A nanobody against a Micromonospora dehydratase

The starting design is a nanobody that sits against 3-hydroxyacyl-[acyl-carrier-protein] dehydratase from Micromonospora sp. Llam0, using both its binding loops and its framework.

Target sequence: MTPLDRVLEIQPGRRGVAIMNIPATLSLFDSHFPRFPVLPGVLLLQAMARLSSRVVGDGWRLRAAHRIQFRRFVQPGDQVVITAEVTADTDEVIELRAKAQIADSTVATARRLVLERV

Starting nanobody: QVQLVESGGGSVQPGGSLRLSCVVSGYIIGVLATGWFRQVPGKGLEWVSGIRRSTGTTYYADSVKGRFTISQDNAKNTVYLQMNSLKPEDTAMYYCAALKKSKEPFNYDLYWGKGTQVTVSS

A model of the two together, with the target as the first chain:
């Protein structure tokens, strides 16, 4: 399972944009899980983290994510645009903000992704 | 503030088993779910498994379903990942993570451990 289907733009150290298509047959959406909306959100967080790693390069890992908001469920078949932007860059820590959108409507945000040097 | 400490990683041959443990401590009121992610060299972050703290309902990525089992012991604030039938592609740094309601309405924080290495090779 690949959470980023296409990277549209990478400005190294600054920002990135990618597309993730939600698979129609993903087992997370079967009848066992319809009442736990945060679970589809792990795919969005995974995509945000992977894009962030592409923006900042090797040598960094996710330490924390803060102010995560899931505004609506994503559904099988949705095409999600992920954006990640660097907001702070020091020798020890890089911070980004990220969002996920469907047709220009924001479905999730993470206002502070904290990456630390490996 | 939530702290997560993983243990149980190591090296095994293909087909082997390992059991990871994650002790969750600190201010855990509001923790909704605990789970596992892994950092795969060359592929980046991958969600593996999760468990809803209140109901014990379990979830698995398709790549591990049938081979891995997540469980919890809430009396010990510990989450386990039993990994059976291990394959070389399971080699990764495994991180325990906890999802908690933030102070702000409708917001969440993800807390992350330092990880435990799992290596599957002959």

Numbering is sequential along each chain, not by an antibody scheme. In the CDR3 loop, Tyr108 and Leu110 pair backbone to backbone with a target strand and its bend, from Ala65 to Ile68. Framework Trp47 rests on target Leu28, Leu39 and Val42, while CDR2 reaches target Phe33 and Phe36. All structures and effects here are computed, and none is confirmed by experiment. Each mutant is compared with the template, the best design so far.

The first mutant changes threonine 58 to isoleucine in CDR2, and predicted binding is essentially unchanged. Threonine only grazes target Phe33 and isoleucine finds no stable partner, so the added hydrophobicity seems to go unused. The template stays.

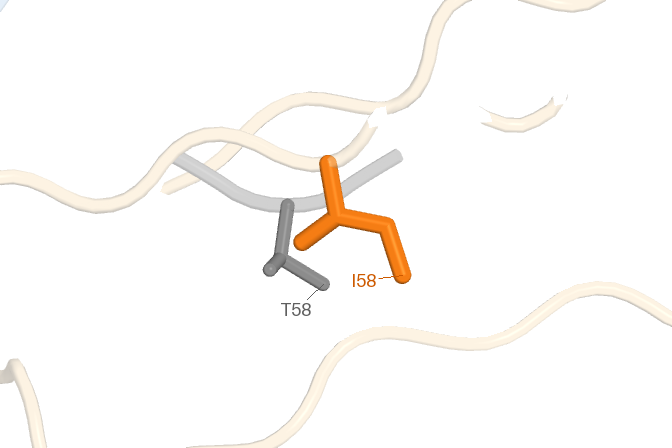
Threonine 58 to isoleucine, with the old side chain gray and the new one orange; target residues, blue in close-ups, are too distant to appear here. Dashes in these pictures mark polar contacts in a single prediction; the text follows the consensus of the predictions, so the two can differ.

Changing tyrosine 108 to asparagine and aspartate 109 to phenylalanine in CDR3 brings a large predicted loss. Tyr108 lies against target Phe70, and Asp109 hydrogen-bonds to target His66 and the Arg67 backbone. The mutant cannot be placed reliably, so neither mutation can be singled out.

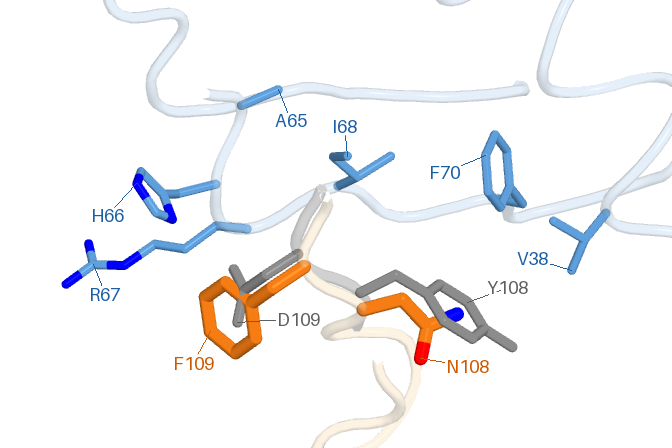
Tyrosine 108 to asparagine and aspartate 109 to phenylalanine, overlaid on the earlier pose near target His66, Arg67 and Phe70.

With phenylalanine 106 to glycine in CDR3, the modelled interface improves, and this mutant becomes the template. Both residues merely brush target Ile68 and Gln69, so contacts do not explain the gain. Glycine's flexibility may help the loop settle.

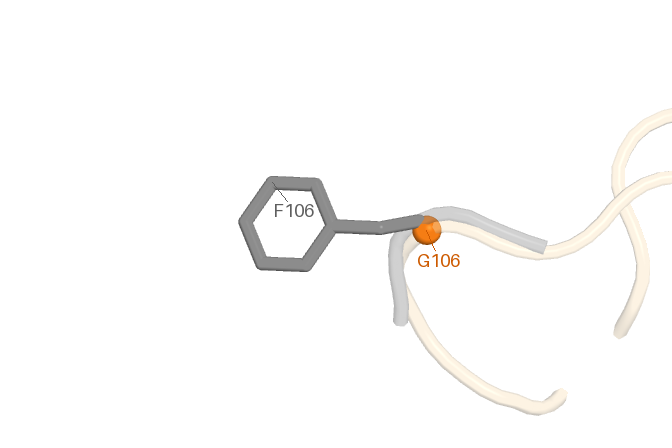
Phenylalanine 106 to glycine, with no target residue near enough to draw.

The next mutant combines tyrosine 59 to aspartate in CDR2 with glutamate 104 to serine and tyrosine 111 to isoleucine in CDR3. The predicted effect is neutral, and the template stays. Position 59 still touches target Leu39, a hydrogen bond replaces the salt bridge to target Arg67, and position 111 loosens from target His66. New framework packing by Phe37 and Trp112 may compensate.

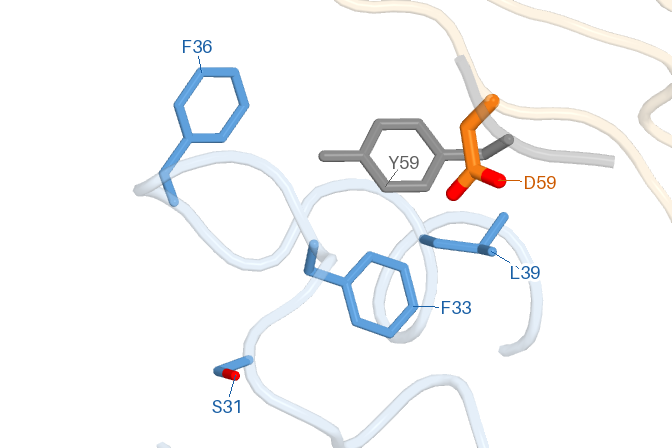
Tyrosine 59 to aspartate beside target Phe33, Phe36 and Leu39.

Arginine 52 to serine in CDR2, with leucine 99 to alanine and asparagine 107 to isoleucine in CDR3, is predicted to diminish binding. Position 107 keeps touching target Arg67 and Gln69, but the shortened side chains at 52 and 99 no longer reach target Phe36 and Val38, respectively. That lost packing is a plausible cause.

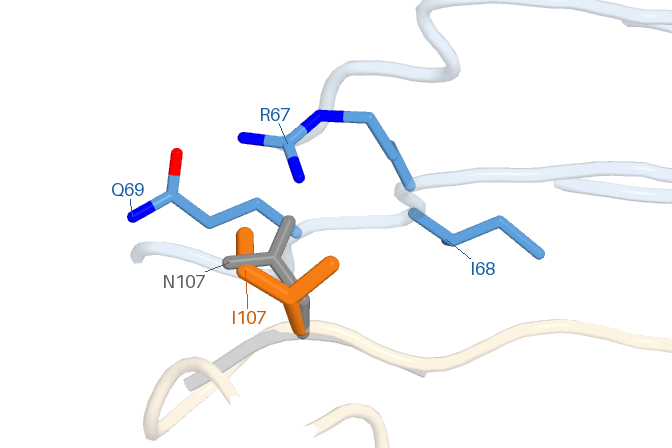
Asparagine 107 to isoleucine beside target Arg67, Ile68 and Gln69.

Leucine 32 to isoleucine in CDR1 makes no appreciable predicted difference and is not kept. These similarly sized hydrophobic residues both lean on target Phe36.

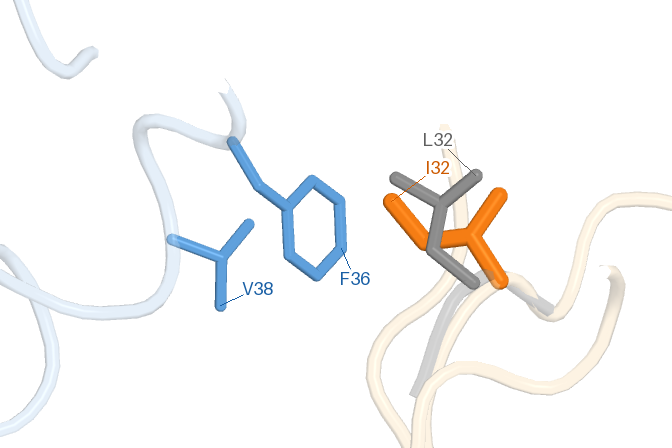
Leucine 32 to isoleucine near target Phe36 and Val38.

Pairing threonine 57 to isoleucine in CDR2 with tyrosine 108 to phenylalanine leaves the modelled interface about level, so the template stands. Neither residue at 57 holds a contact. Phe108 preserves the backbone bonds to target Arg67 and Ile68 and the packing on target Phe70, suggesting that tyrosine's hydroxyl is dispensable.

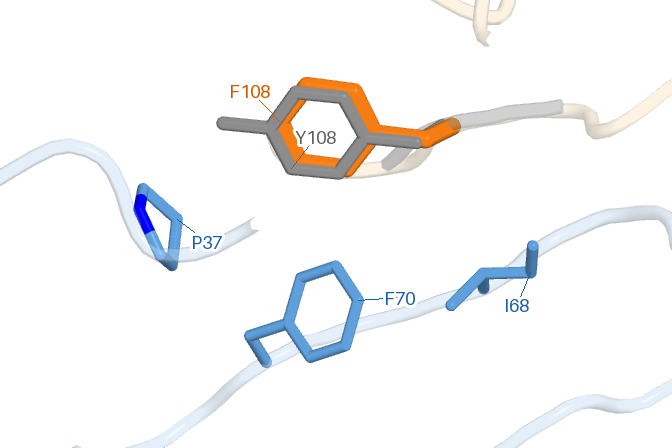
Tyrosine 108 to phenylalanine beside target Pro37, Ile68 and Phe70.

When threonine 57 to isoleucine and tyrosine 108 to phenylalanine are joined by glycine 106 to leucine, the predicted effect is negative. The pair alone is neutral, which implicates Leu106. It scarcely meets target Ile68 and Gln69, so its cost may lie in loop shape. Framework Lys43 also loses its backbone bond to target Arg50.

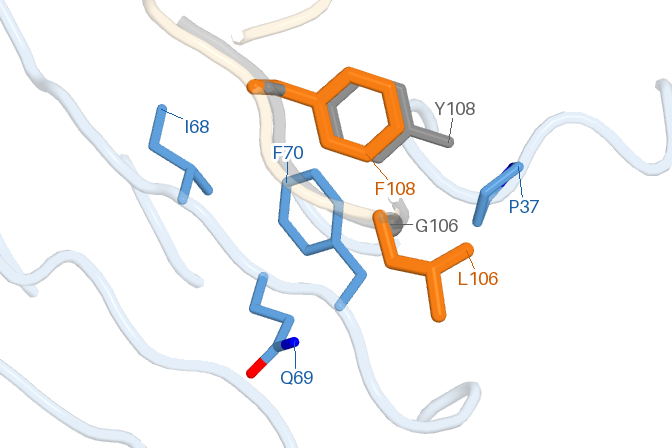
Tyrosine 108 to phenylalanine and glycine 106 to leucine near target Ile68, Gln69 and Phe70.

Aspartate 109 to tyrosine is predicted to bind far worse. The hydrogen bonds to target His66 and the Arg67 backbone give way to packing on target Gln69. The nanobody shifts, and its framework loses backbone bonds to target Arg50. A compact carboxylate apparently anchors this spot as a bulky ring cannot.

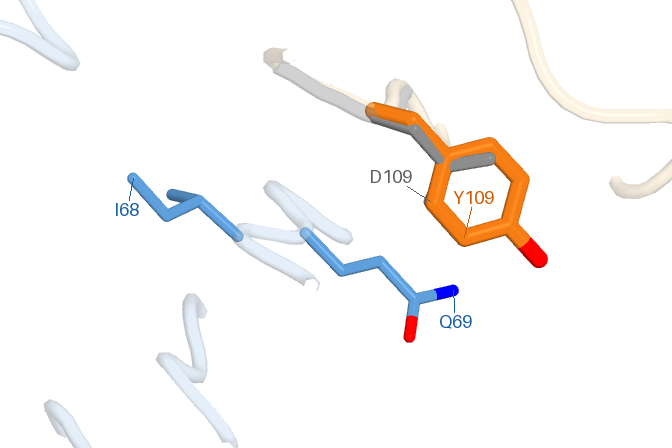
Aspartate 109 to tyrosine near target Ile68 and Gln69, with the old binder overlaid on the new pose.

With tyrosine 108 to asparagine alone, the modelled interface deteriorates. Backbone pairing with target Arg67 and Ile68 survives, and asparagine adds a hydrogen bond to that Ile68 backbone, but packing on target Phe70 disappears. A polar bond seems a poor exchange for ring contact here.

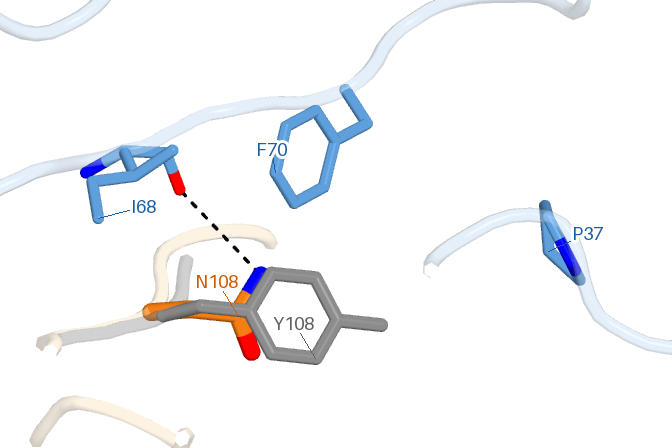
Tyrosine 108 to asparagine beside target Pro37, Ile68 and Phe70.

Arginine 52 to tyrosine yields neither a predicted gain nor a loss, and the template stays. Packing moves from target Phe36 to target Pro34 and Val38, suggesting that this position needs reach more than charge.

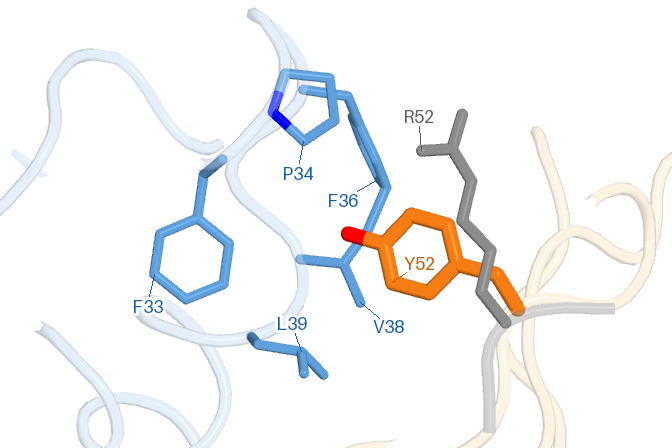
Arginine 52 to tyrosine among target Pro34, Phe36 and Val38.

For glycine 106 to threonine with tyrosine 111 to asparagine, the predicted effect is strongly negative. Thr106 now makes the kind of backbone bonds to target Arg67 and Ile68 that Tyr108 makes in the template, as if the loop has slipped out of register. Position 111 lets go of target His66, and in the shifted pose Trp47 leaves target Leu28 and Val42. Either mutation could be responsible.

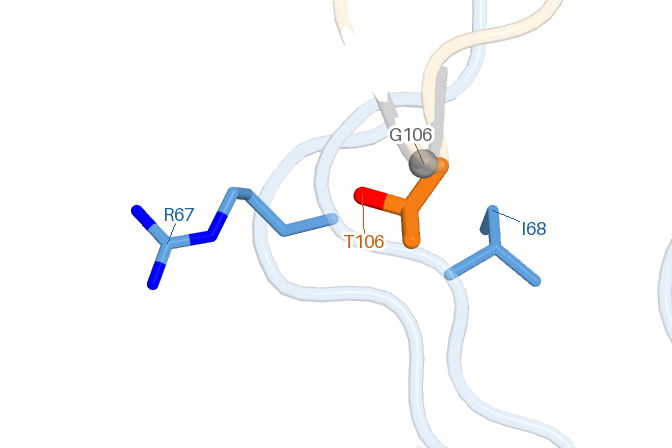
Glycine 106 to threonine near target Arg67 and Ile68, with the old binder overlaid on the new pose.

A mutant with tyrosine 59 to leucine and tyrosine 108 to tryptophan is predicted to bind worse. Leu59 keeps target Leu39 and adds target Phe33. Trp108 reaches target Pro37 as well as Phe70, but gives up the backbone bond to target Arg67. Its larger ring may strain the pairing, though its effect is not isolated.

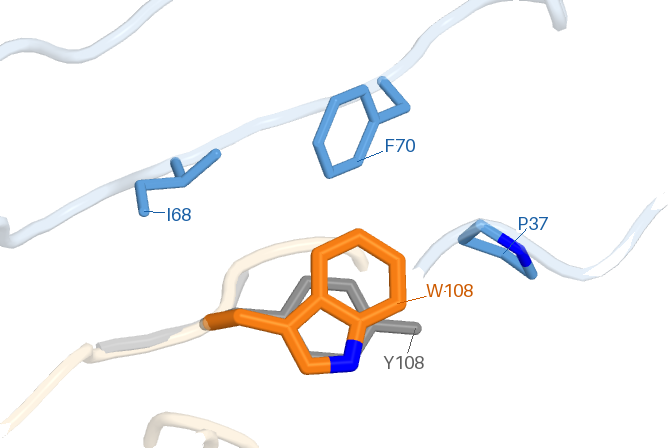
Tyrosine 108 to tryptophan beside target Pro37, Ile68 and Phe70.

Serine 102 to glycine and asparagine 107 to threonine, both in CDR3, are together predicted to boost binding, giving a new template. Position 102 has no lasting contact either way, while position 107 keeps target Arg67 and releases target Gln69. Added packing elsewhere, including Leu99 on target Phe36 and Trp112 on target Ala64, hints at a better-seated loop.

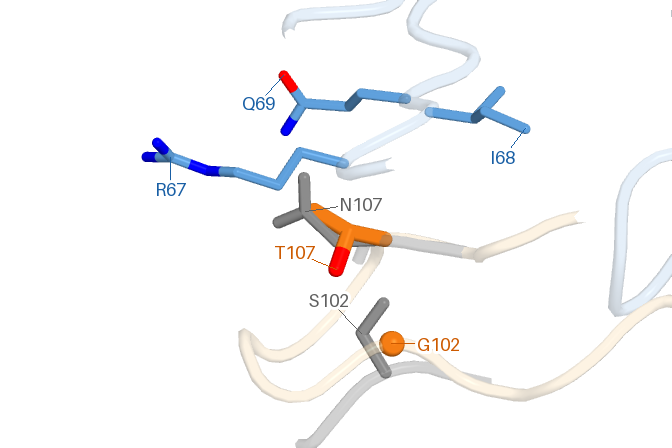
Asparagine 107 to threonine and serine 102 to glycine, with target Arg67, Ile68 and Gln69.

Leucine 99 to tryptophan with tyrosine 108 to phenylalanine produces a large predicted loss. Position 99 trades target Phe36 for target Val38, Leu45, Ile68 and Phe70, while Phe108 keeps its backbone bonds but loses target Pro37. Since an earlier template tolerates Phe108, crowding by tryptophan is the likelier cause, despite its broader contact.

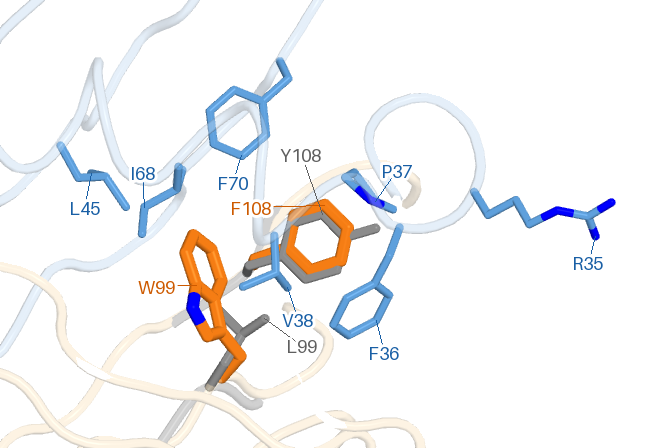
Leucine 99 to tryptophan and tyrosine 108 to phenylalanine among target Val38, Leu45, Ile68 and Phe70.

The modelled interface deteriorates sharply with tyrosine 108 to isoleucine. Isoleucine still touches target Phe70, but loses target Pro37 and the backbone bond to target Arg67. Neighboring Asp109 also loses its hydrogen bond to target His66. Hydrophobicity alone seems insufficient, and a flat ring probably fits better than a branched chain.

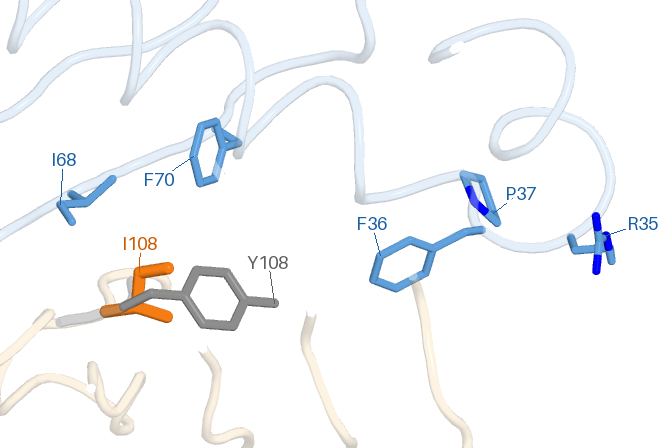
Tyrosine 108 to isoleucine near target Pro37, Ile68 and Phe70.

Combining leucine 32 to isoleucine, threonine 55 to serine in CDR2 and leucine 110 to alanine gives a predicted gain, and all are kept. Position 32 still skims target Phe36, position 55 remains without a partner, and Ala110 retains the backbone pairing with target Ala65, which needs no large side chain. The contacts reveal no clear source for the gain.

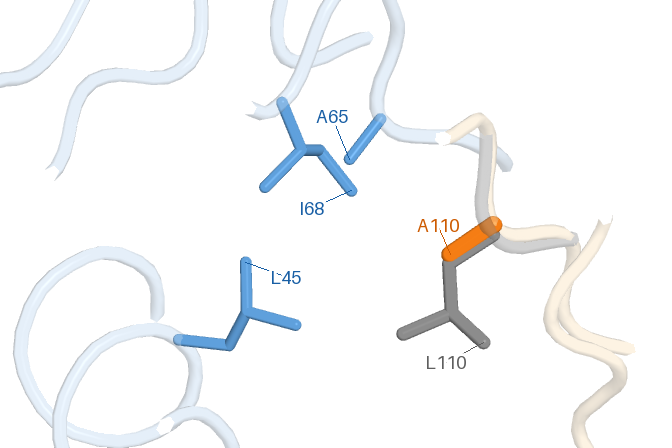
Leucine 110 to alanine near target Leu45, Ala65 and Ile68.

This mutant is the best overall and is predicted to bind far better than the start, with a confidently modelled interface. It carries Ile32, Ser55, Gly102, Gly106, Thr107 and Ala110.

Final nanobody: QVQLVESGGGSVQPGGSLRLSCVVSGYIIGVIATGWFRQVPGKGLEWVSGIRRSSGTTYYADSVKGRFTISQDNAKNTVYLQMNSLKPEDTAMYYCAALKKGKEPGTYDAYWGKGTQVTVSS

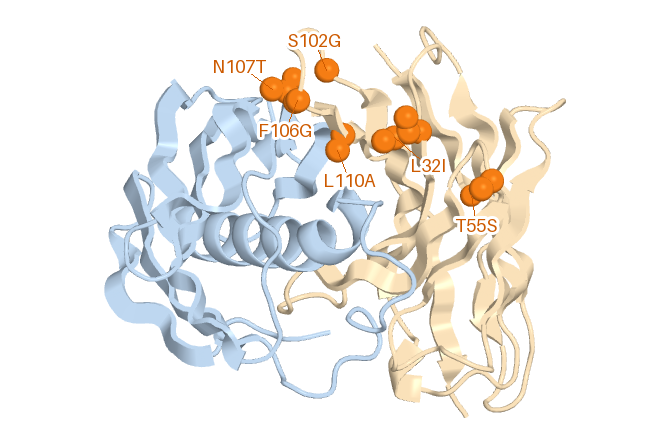
The final complex, with the target pale blue, the binder pale orange and side chains that differ from the start as orange spheres.

The predictions favor a binder whose CDR3 pairs backbone to backbone with target Ala65, Arg67 and Ile68. They favor tyrosine or phenylalanine at 108 against target Phe70, and aspartate at 109 for target His66 and the Arg67 backbone. Around these anchors, glycine suits 106, and the best design has small residues at 102, 107 and 110. It retains Trp47 on the hydrophobic patch of target Leu28, Leu39 and Val42, Trp112 along the target strand from Leu62 to Ala65, a long side chain at 52 near target Phe36, and leucine at 99 against target Val38.

The predictions disfavor asparagine or isoleucine at 108, an aromatic ring at 109 and bulk at 106. Less certainly, they argue against tryptophan at 99 or 108 and against shortening 52 and 99 together. Preserving the backbone pairing appears to matter more than adding contact.